Engineer: The target is an acylphosphatase from Bacillaceae: MKTLHIIVNGRVQEVGFRFHAQMMASANDLTGWVKNREDGSVEIMAQGENKQLEDFLKDLKKGNRYAKVDDMSVKGELHSETFSEFKIVH

The starting binder is a nanobody: ELQLVESGGGLVQAGGSLTVSCAASGFTFSGSKNHWSRQAPGKERELVATIKPDGKTYYADTVKGRFTISRDNAKNTLYLQMNSLKPEDTAMYYCARLEKSGGYTFYWGQGTQVTVSG

Co-folded model of the target and the binder:
């Protein structure tokens, strides 16, 4: 089990991207959270198995009908915190 | 064809209860993750509840303790029981099924309107 800290840049706020991220996390059996940052990016903490995390990153890069992902920063986290679900945080 | 049809929406007083349902044709709810989401006017759609194939459930914090997702496999019907309704619960409610064949695709219904007054 691994935790990734992800920053997504592009046209990704107010276009349903957080809901897209939450549904894709559910599809990949991931826990964590997603929130909008004040700089216009979307911040994600995603926790799960390596294969599911890789598939999740691919799903995020695709975006959705209205979202356009320009760039993603991905870092491994050494935190021991365990998440029980994948939440949208405000 | 694949079809999801929500029903049971309507007008209810604050503090009241309502159950919405979702009938599926062309596939079964058993064996996959099933969801309820909602969208209020001017708001982004939000996930409300999930039921997994093993029966485990998850709820958005805004509805925990008030809403219950369930599934009747014999009737191929998904339910959302909503208790202690608030005006903030006013939304179009959508059911969804995750399709995992060849990739991840969500199938959504057309929605049923729930309006909470008072």
């Amino acid at each position: 089990m691994k935790t990734l800290h992800i920053i997504v840049n592009g046209r990704v706020q107010e276009v349903g991207f957080r809901f897209h991220a939450q549904m894709m996390a559910s599809a990949n059996d991931l826990t964590g959270w997603v929130k909008n940052r004040e700089d216009g990016s979307v911040e994600i903490m995603a926790q799960g198995e390596n294969k599911q995390l890789e598939d999740f990153l691919k799903d995020l890069k695709k975006g959705n009908r209205y979202a356009k992902v320009d760039d993603m920063s991905v870092k491994g986290e050494l935190h021991s915190e365990t998440f029980s679900e994948f939440k949208i945080v405000h | 064809e694949l079809q999801l049809v929500e029903s049971g929406g309507g007008l209810v007083q604050a503090g009241g209860s309502l159950t919405v349902s979702c009938a599926a044709s062309g596939f079964t709810f058993s064996g996959s993750k099933n969801h309820w989401s909602r969208q209020a006017p001017g708001k982004e759609r939000e996930l409300v509840a999930t039921i997994k194939p093993d029966g485990k459930t998850y709820y958005a914090d805004t509805v925990k303790g008030r809403f219950t997702i369930s599934r009747d496999n014999a009737k191929n019907t998904l339910y959302l029981q909503m208790n202690s309704l608030k005006p903030e619960d006013t939304a179009m409610y959508y059911c969804a099924r995750l399709e995992k064949s060849g990739g991840y695709t969500f199938y959504w219904g057309q929605g049923t309107q729930v309006t909470v007054s008072g």

Where do they meet?

Analyst: Mostly on a helical face of the target. Numbering runs sequentially along each chain, with no antibody scheme. Binder framework residues S37, R45 and W108 surround target F19, while binder H35, L47, L98, Y104 and F106 cover target Q22, M23, M24 and A27. Around that patch, binder K33, E44 and D61 form salt bridges with target D29, R18 and K87, respectively. All structures and binding effects here are computed, not measured.

Engineer: With the starting design as the current lead, what does P53R do?

Analyst: Predicted affinity is about the same. Neither proline nor the long, charged arginine keeps a contact with the target from this CDR2 position, and the swap is not kept.

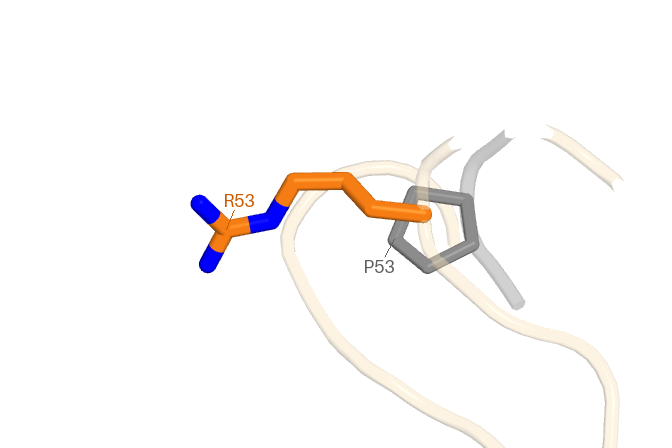
P53R, with the old side chain gray and the new one orange; target residues, blue in these close-ups, are too distant to appear. Each close-up shows one of several predicted models, with close polar atoms joined by dashes; only those that persist from model to model count as bonds in the text.

Engineer: And L98I, in CDR3?

Analyst: The calculation has no real preference, so L98 stays. Leucine rests against target A27, and isoleucine reaches target M23 too. Binder K100 gains a hydrogen bond to target N28 and a salt bridge to target D55, and binder Y104 bonds to target D59, while binder W108 loses target M23. Added contacts need not raise predicted affinity.

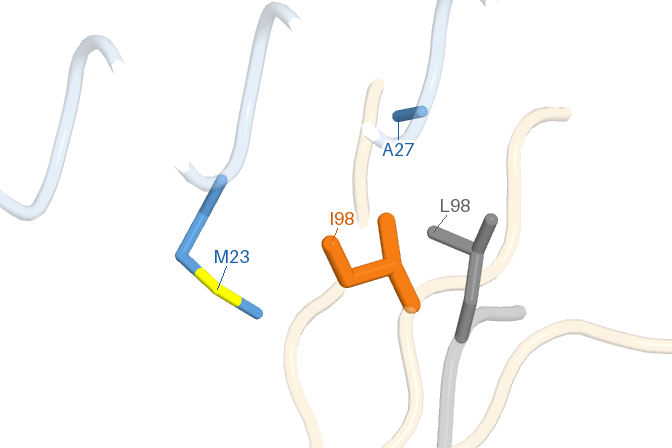
L98I beside target M23 and A27.

Engineer: What about P53S?

Analyst: It is expected to leave affinity much as it is. Small, polar serine has no lasting target contact, just like the proline, which remains in the current lead.

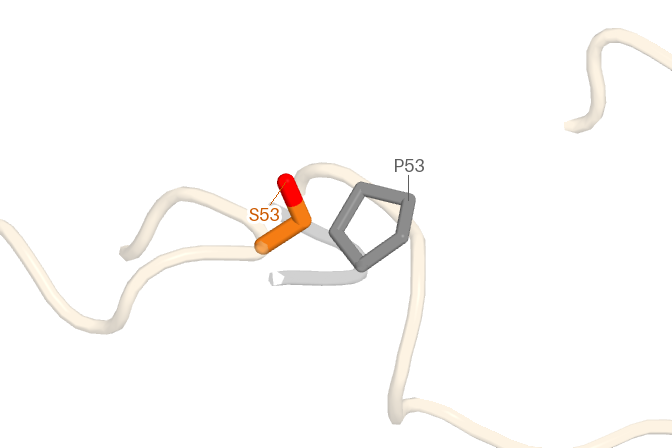
P53S, with no target residue near enough to draw.

Engineer: How does K33V fare in CDR1?

Analyst: It comes out level and is not adopted. Lysine hydrogen-bonds to the backbone of target S26 and pairs with target D29, whereas valine sits against target A27. Binder L98 shifts from target A27 to M24, and binder Y104 also leaves A27. The new nonpolar contact may offset the lost polar ones.

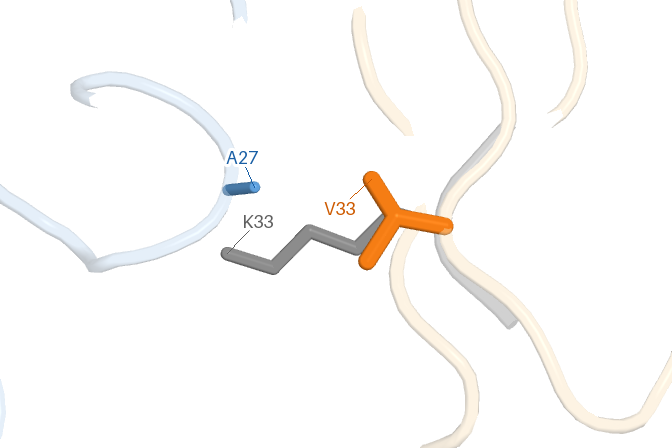
K33V with target A27, the old binder laid onto the new pose.

Engineer: What happens with K100L, in CDR3?

Analyst: Predicted affinity is lower, so K100 stays. Lysine only grazes target A27, and with leucine the binder cannot be placed reliably. So faint a contact does not explain the loss.

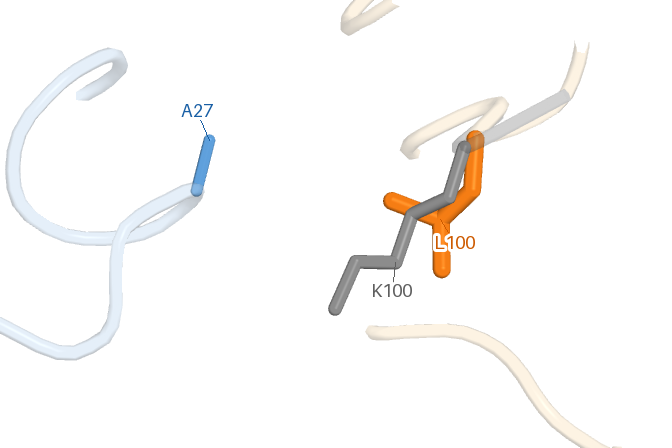
K100L near target A27.

Engineer: And Y58F, in CDR2?

Analyst: The prediction hardly moves, and the current lead stands. Tyrosine lies against target E85; without the hydroxyl, the ring just brushes target S84. Binder Y104 gains a hydrogen bond to the backbone of target A27, with no net benefit.

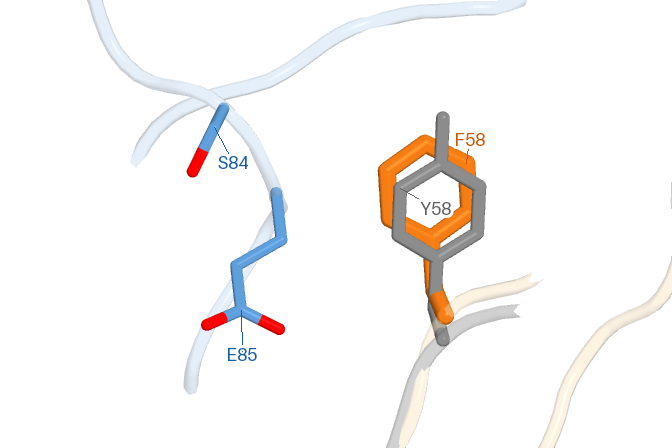
Y58F with target S84 and E85.

Engineer: What does the F106D trial show?

Analyst: That swap is expected to reduce affinity and is dropped. The CDR3 phenylalanine spans target M23, M24 and A27, while the aspartate variant has no dependable pose. A short, charged side chain is probably a poor substitute for a ring on this nonpolar surface, since burying a charge means stripping away its water.

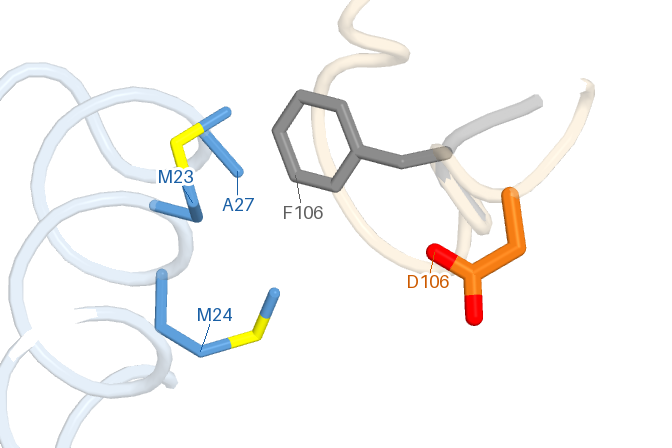
F106D laid onto the earlier design's pose, with target M23, M24 and A27.

Engineer: How about Y59F, in CDR2?

Analyst: It is neutral in the calculation and is not kept. Tyrosine skims target E85 and phenylalanine holds no contact, so the hydroxyl seems to contribute little.

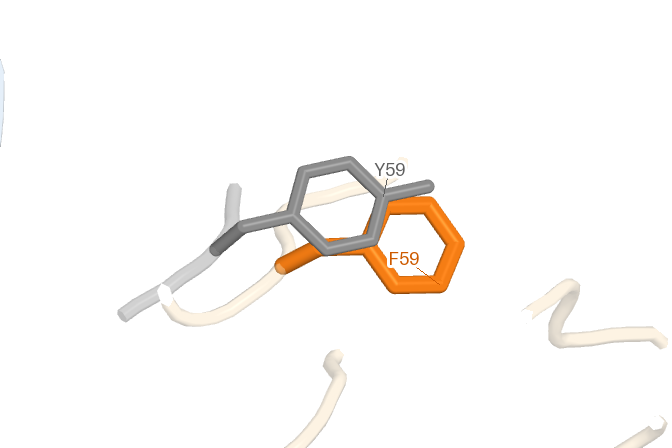
Y59F, with no target residue within drawing range.

Engineer: And K100I?

Analyst: The calculation disfavors it, and lysine remains. Its light touch on target A27 gives way to an uncertain pose. As both hydrophobic replacements lose ground, this position may prefer a charged or polar tip, which could reach target N28 or D55 as it does in the L98I variant.

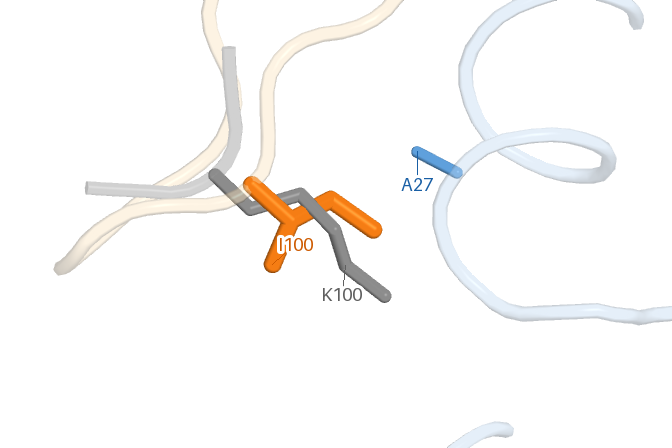
K100I near target A27.

Engineer: What does K33Y do?

Analyst: Predicted affinity is lower than for the current lead, so it is set aside. Lysine's links to target S26 and D29 have no clear replacement, because the variant's placement is unreliable. The bulky ring may not fit where valine does.

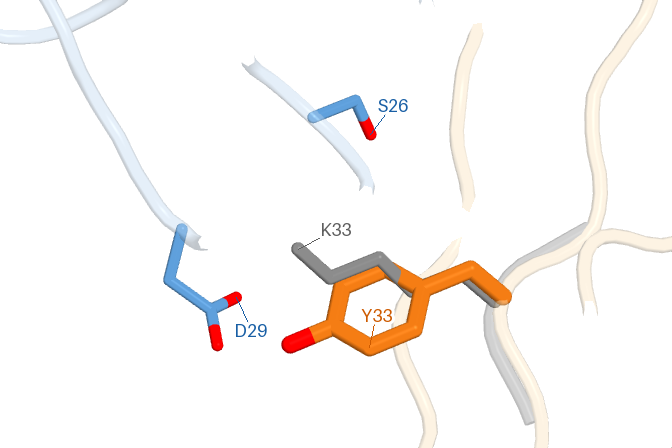
K33Y laid onto the earlier design's pose, with target S26 and D29.

Engineer: And L98V?

Analyst: No appreciable change in affinity is expected, and leucine stays. The shorter valine loosens the contact with target A27, while binder K100 gains a salt bridge to target D55. Position 98 appears to accept several aliphatic shapes.

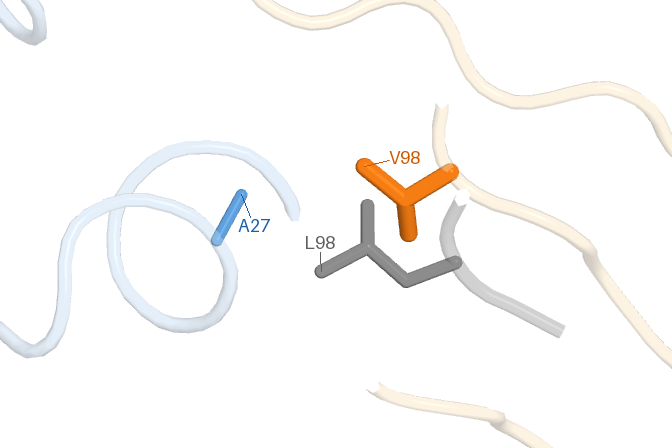
L98V beside target A27.

Engineer: How does K33N compare?

Analyst: It is strongly disfavored by the calculation and is discarded. No trustworthy pose emerges. Asparagine may be too short to reproduce lysine's bonds to target S26 and D29, and too polar to settle against target A27 as valine does. Lost charge alone cannot be the reason, since valine is uncharged too.

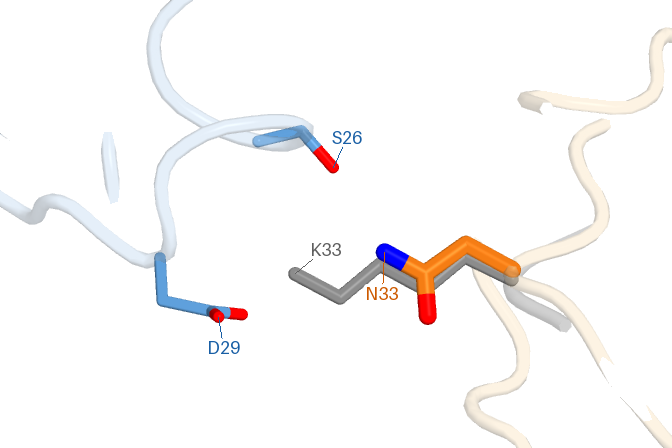
K33N laid onto the earlier design's pose, with target S26 and D29.

Engineer: What about H35L, in CDR1?

Analyst: Predicted affinity holds steady, so H35 is retained. Histidine and leucine both lean on target M23, which suggests that covering the methionine does not require a ring.

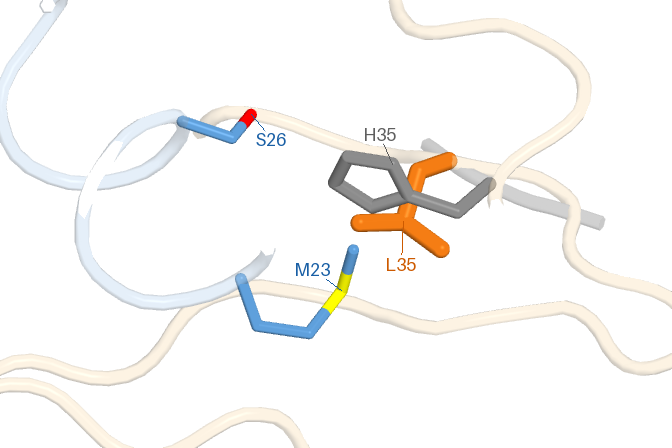
H35L with target M23 and S26.

Engineer: And G102E, in CDR3?

Analyst: The calculation rates it about equal to the current lead, which stays. Neither glycine nor glutamate engages the target consistently, so the added charge has no evident partner.

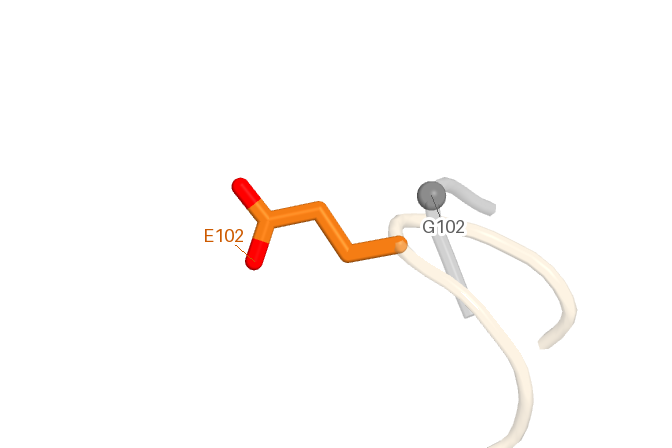
G102E, the old binder laid onto the new pose, with no target residue close enough to show.

Engineer: What does Y59K give?

Analyst: Much the same predicted affinity, and it is not carried forward. Like tyrosine, lysine makes only glancing contact with target E85. Their opposite charges produce no salt bridge in the model.

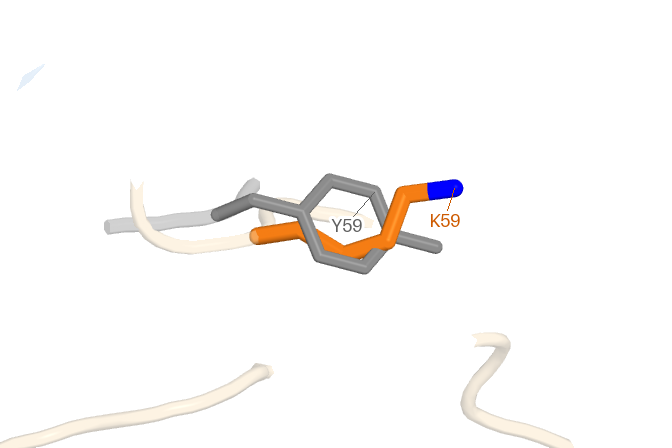
Y59K, with no target residue near enough to draw.

Engineer: And Y58K?

Analyst: Predicted affinity is much higher, and this becomes the current lead. Tyrosine's contact with target E85 is replaced by light touches on target T31 and S84, which hardly explain so large a gain. One possibility is that a positive charge suits the acidic surroundings of target D29 and E85, especially with binder D61 close to that glutamate. That would fit the lack of benefit from uncharged phenylalanine here.

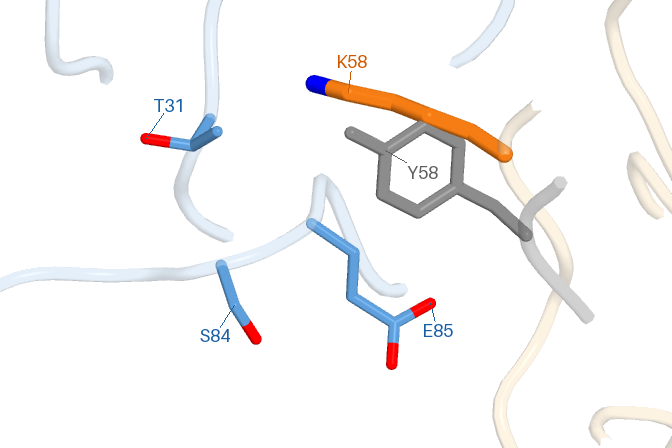
Y58K with target T31, S84 and E85.

Engineer: With K58 in place, what does Y104S do?

Analyst: It is expected to enhance affinity and joins the current lead. In the Y58K design, this CDR3 tyrosine lies against target M24, A27 and N28 and hydrogen-bonds to the A27 backbone. Serine keeps the M24 contact and bonds to target D59 through both backbone and side chain, while binder K100 gains a hydrogen bond to target N28. The small residue may let the loop settle closer to the aspartate. Bonds to D59 and N28 also appear with L98I, without benefit, so their geometry may matter.

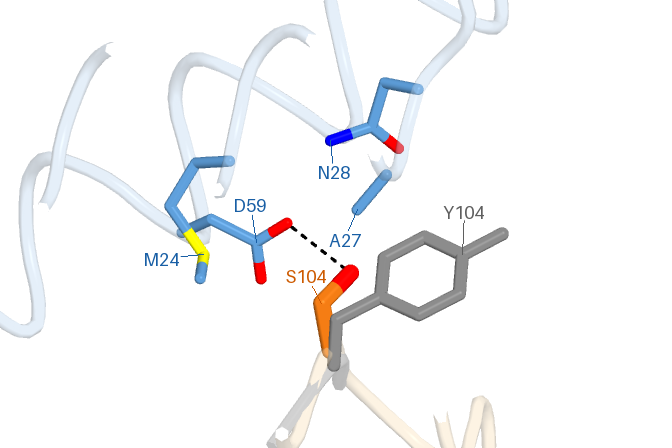
Y104S with target M24, A27, N28 and D59.

Engineer: Which design is best overall?

Analyst: Y58K/Y104S, with predicted affinity far higher than at the start: ELQLVESGGGLVQAGGSLTVSCAASGFTFSGSKNHWSRQAPGKERELVATIKPDGKTKYADTVKGRFTISRDNAKNTLYLQMNSLKPEDTAMYYCARLEKSGGSTFYWGQGTQVTVSG

Its modelled interface is moderately confident. It also includes a salt bridge from binder K52 to target D29 and a hydrogen bond from binder H35 to target S26.

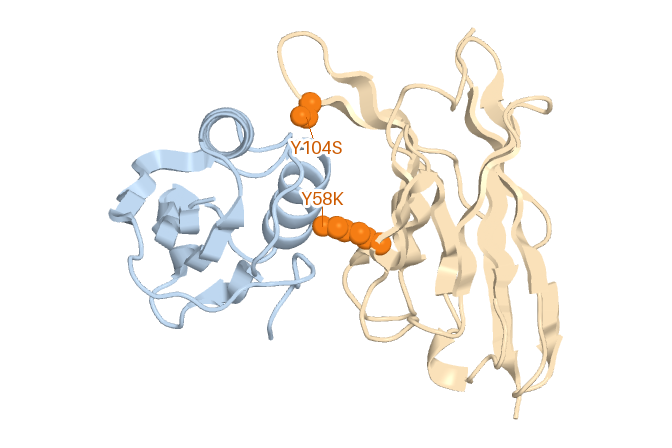
The final complex, with the target pale blue, the binder pale orange and the Y58K/Y104S side chains as orange spheres.

Engineer: So what does this target want from a binder?

Analyst: The predictions favor nonpolar cover over target F19, M23, M24 and A27, with polar and charged partners around it. Binder F106 and W108 supply aromatic surface, position 98 takes leucine, isoleucine or valine, and position 35 takes histidine or leucine. Binder S37, R45 and L47 extend the cover, and E44 and D61 pair with target R18 and K87, though no trial tests the framework contacts.

At the rim, the calculation favors lysine at binder 58, near target T31 and S84, and a small hydrogen-bonding serine at binder 104, facing target D59. Binder 33 can use lysine to reach target D29 or valine to meet target A27. The swaps tried at binder 53, 59 and 102 make little difference. The predictions argue against aspartate at binder 106, leucine or isoleucine at 100, and tyrosine or especially asparagine at 33.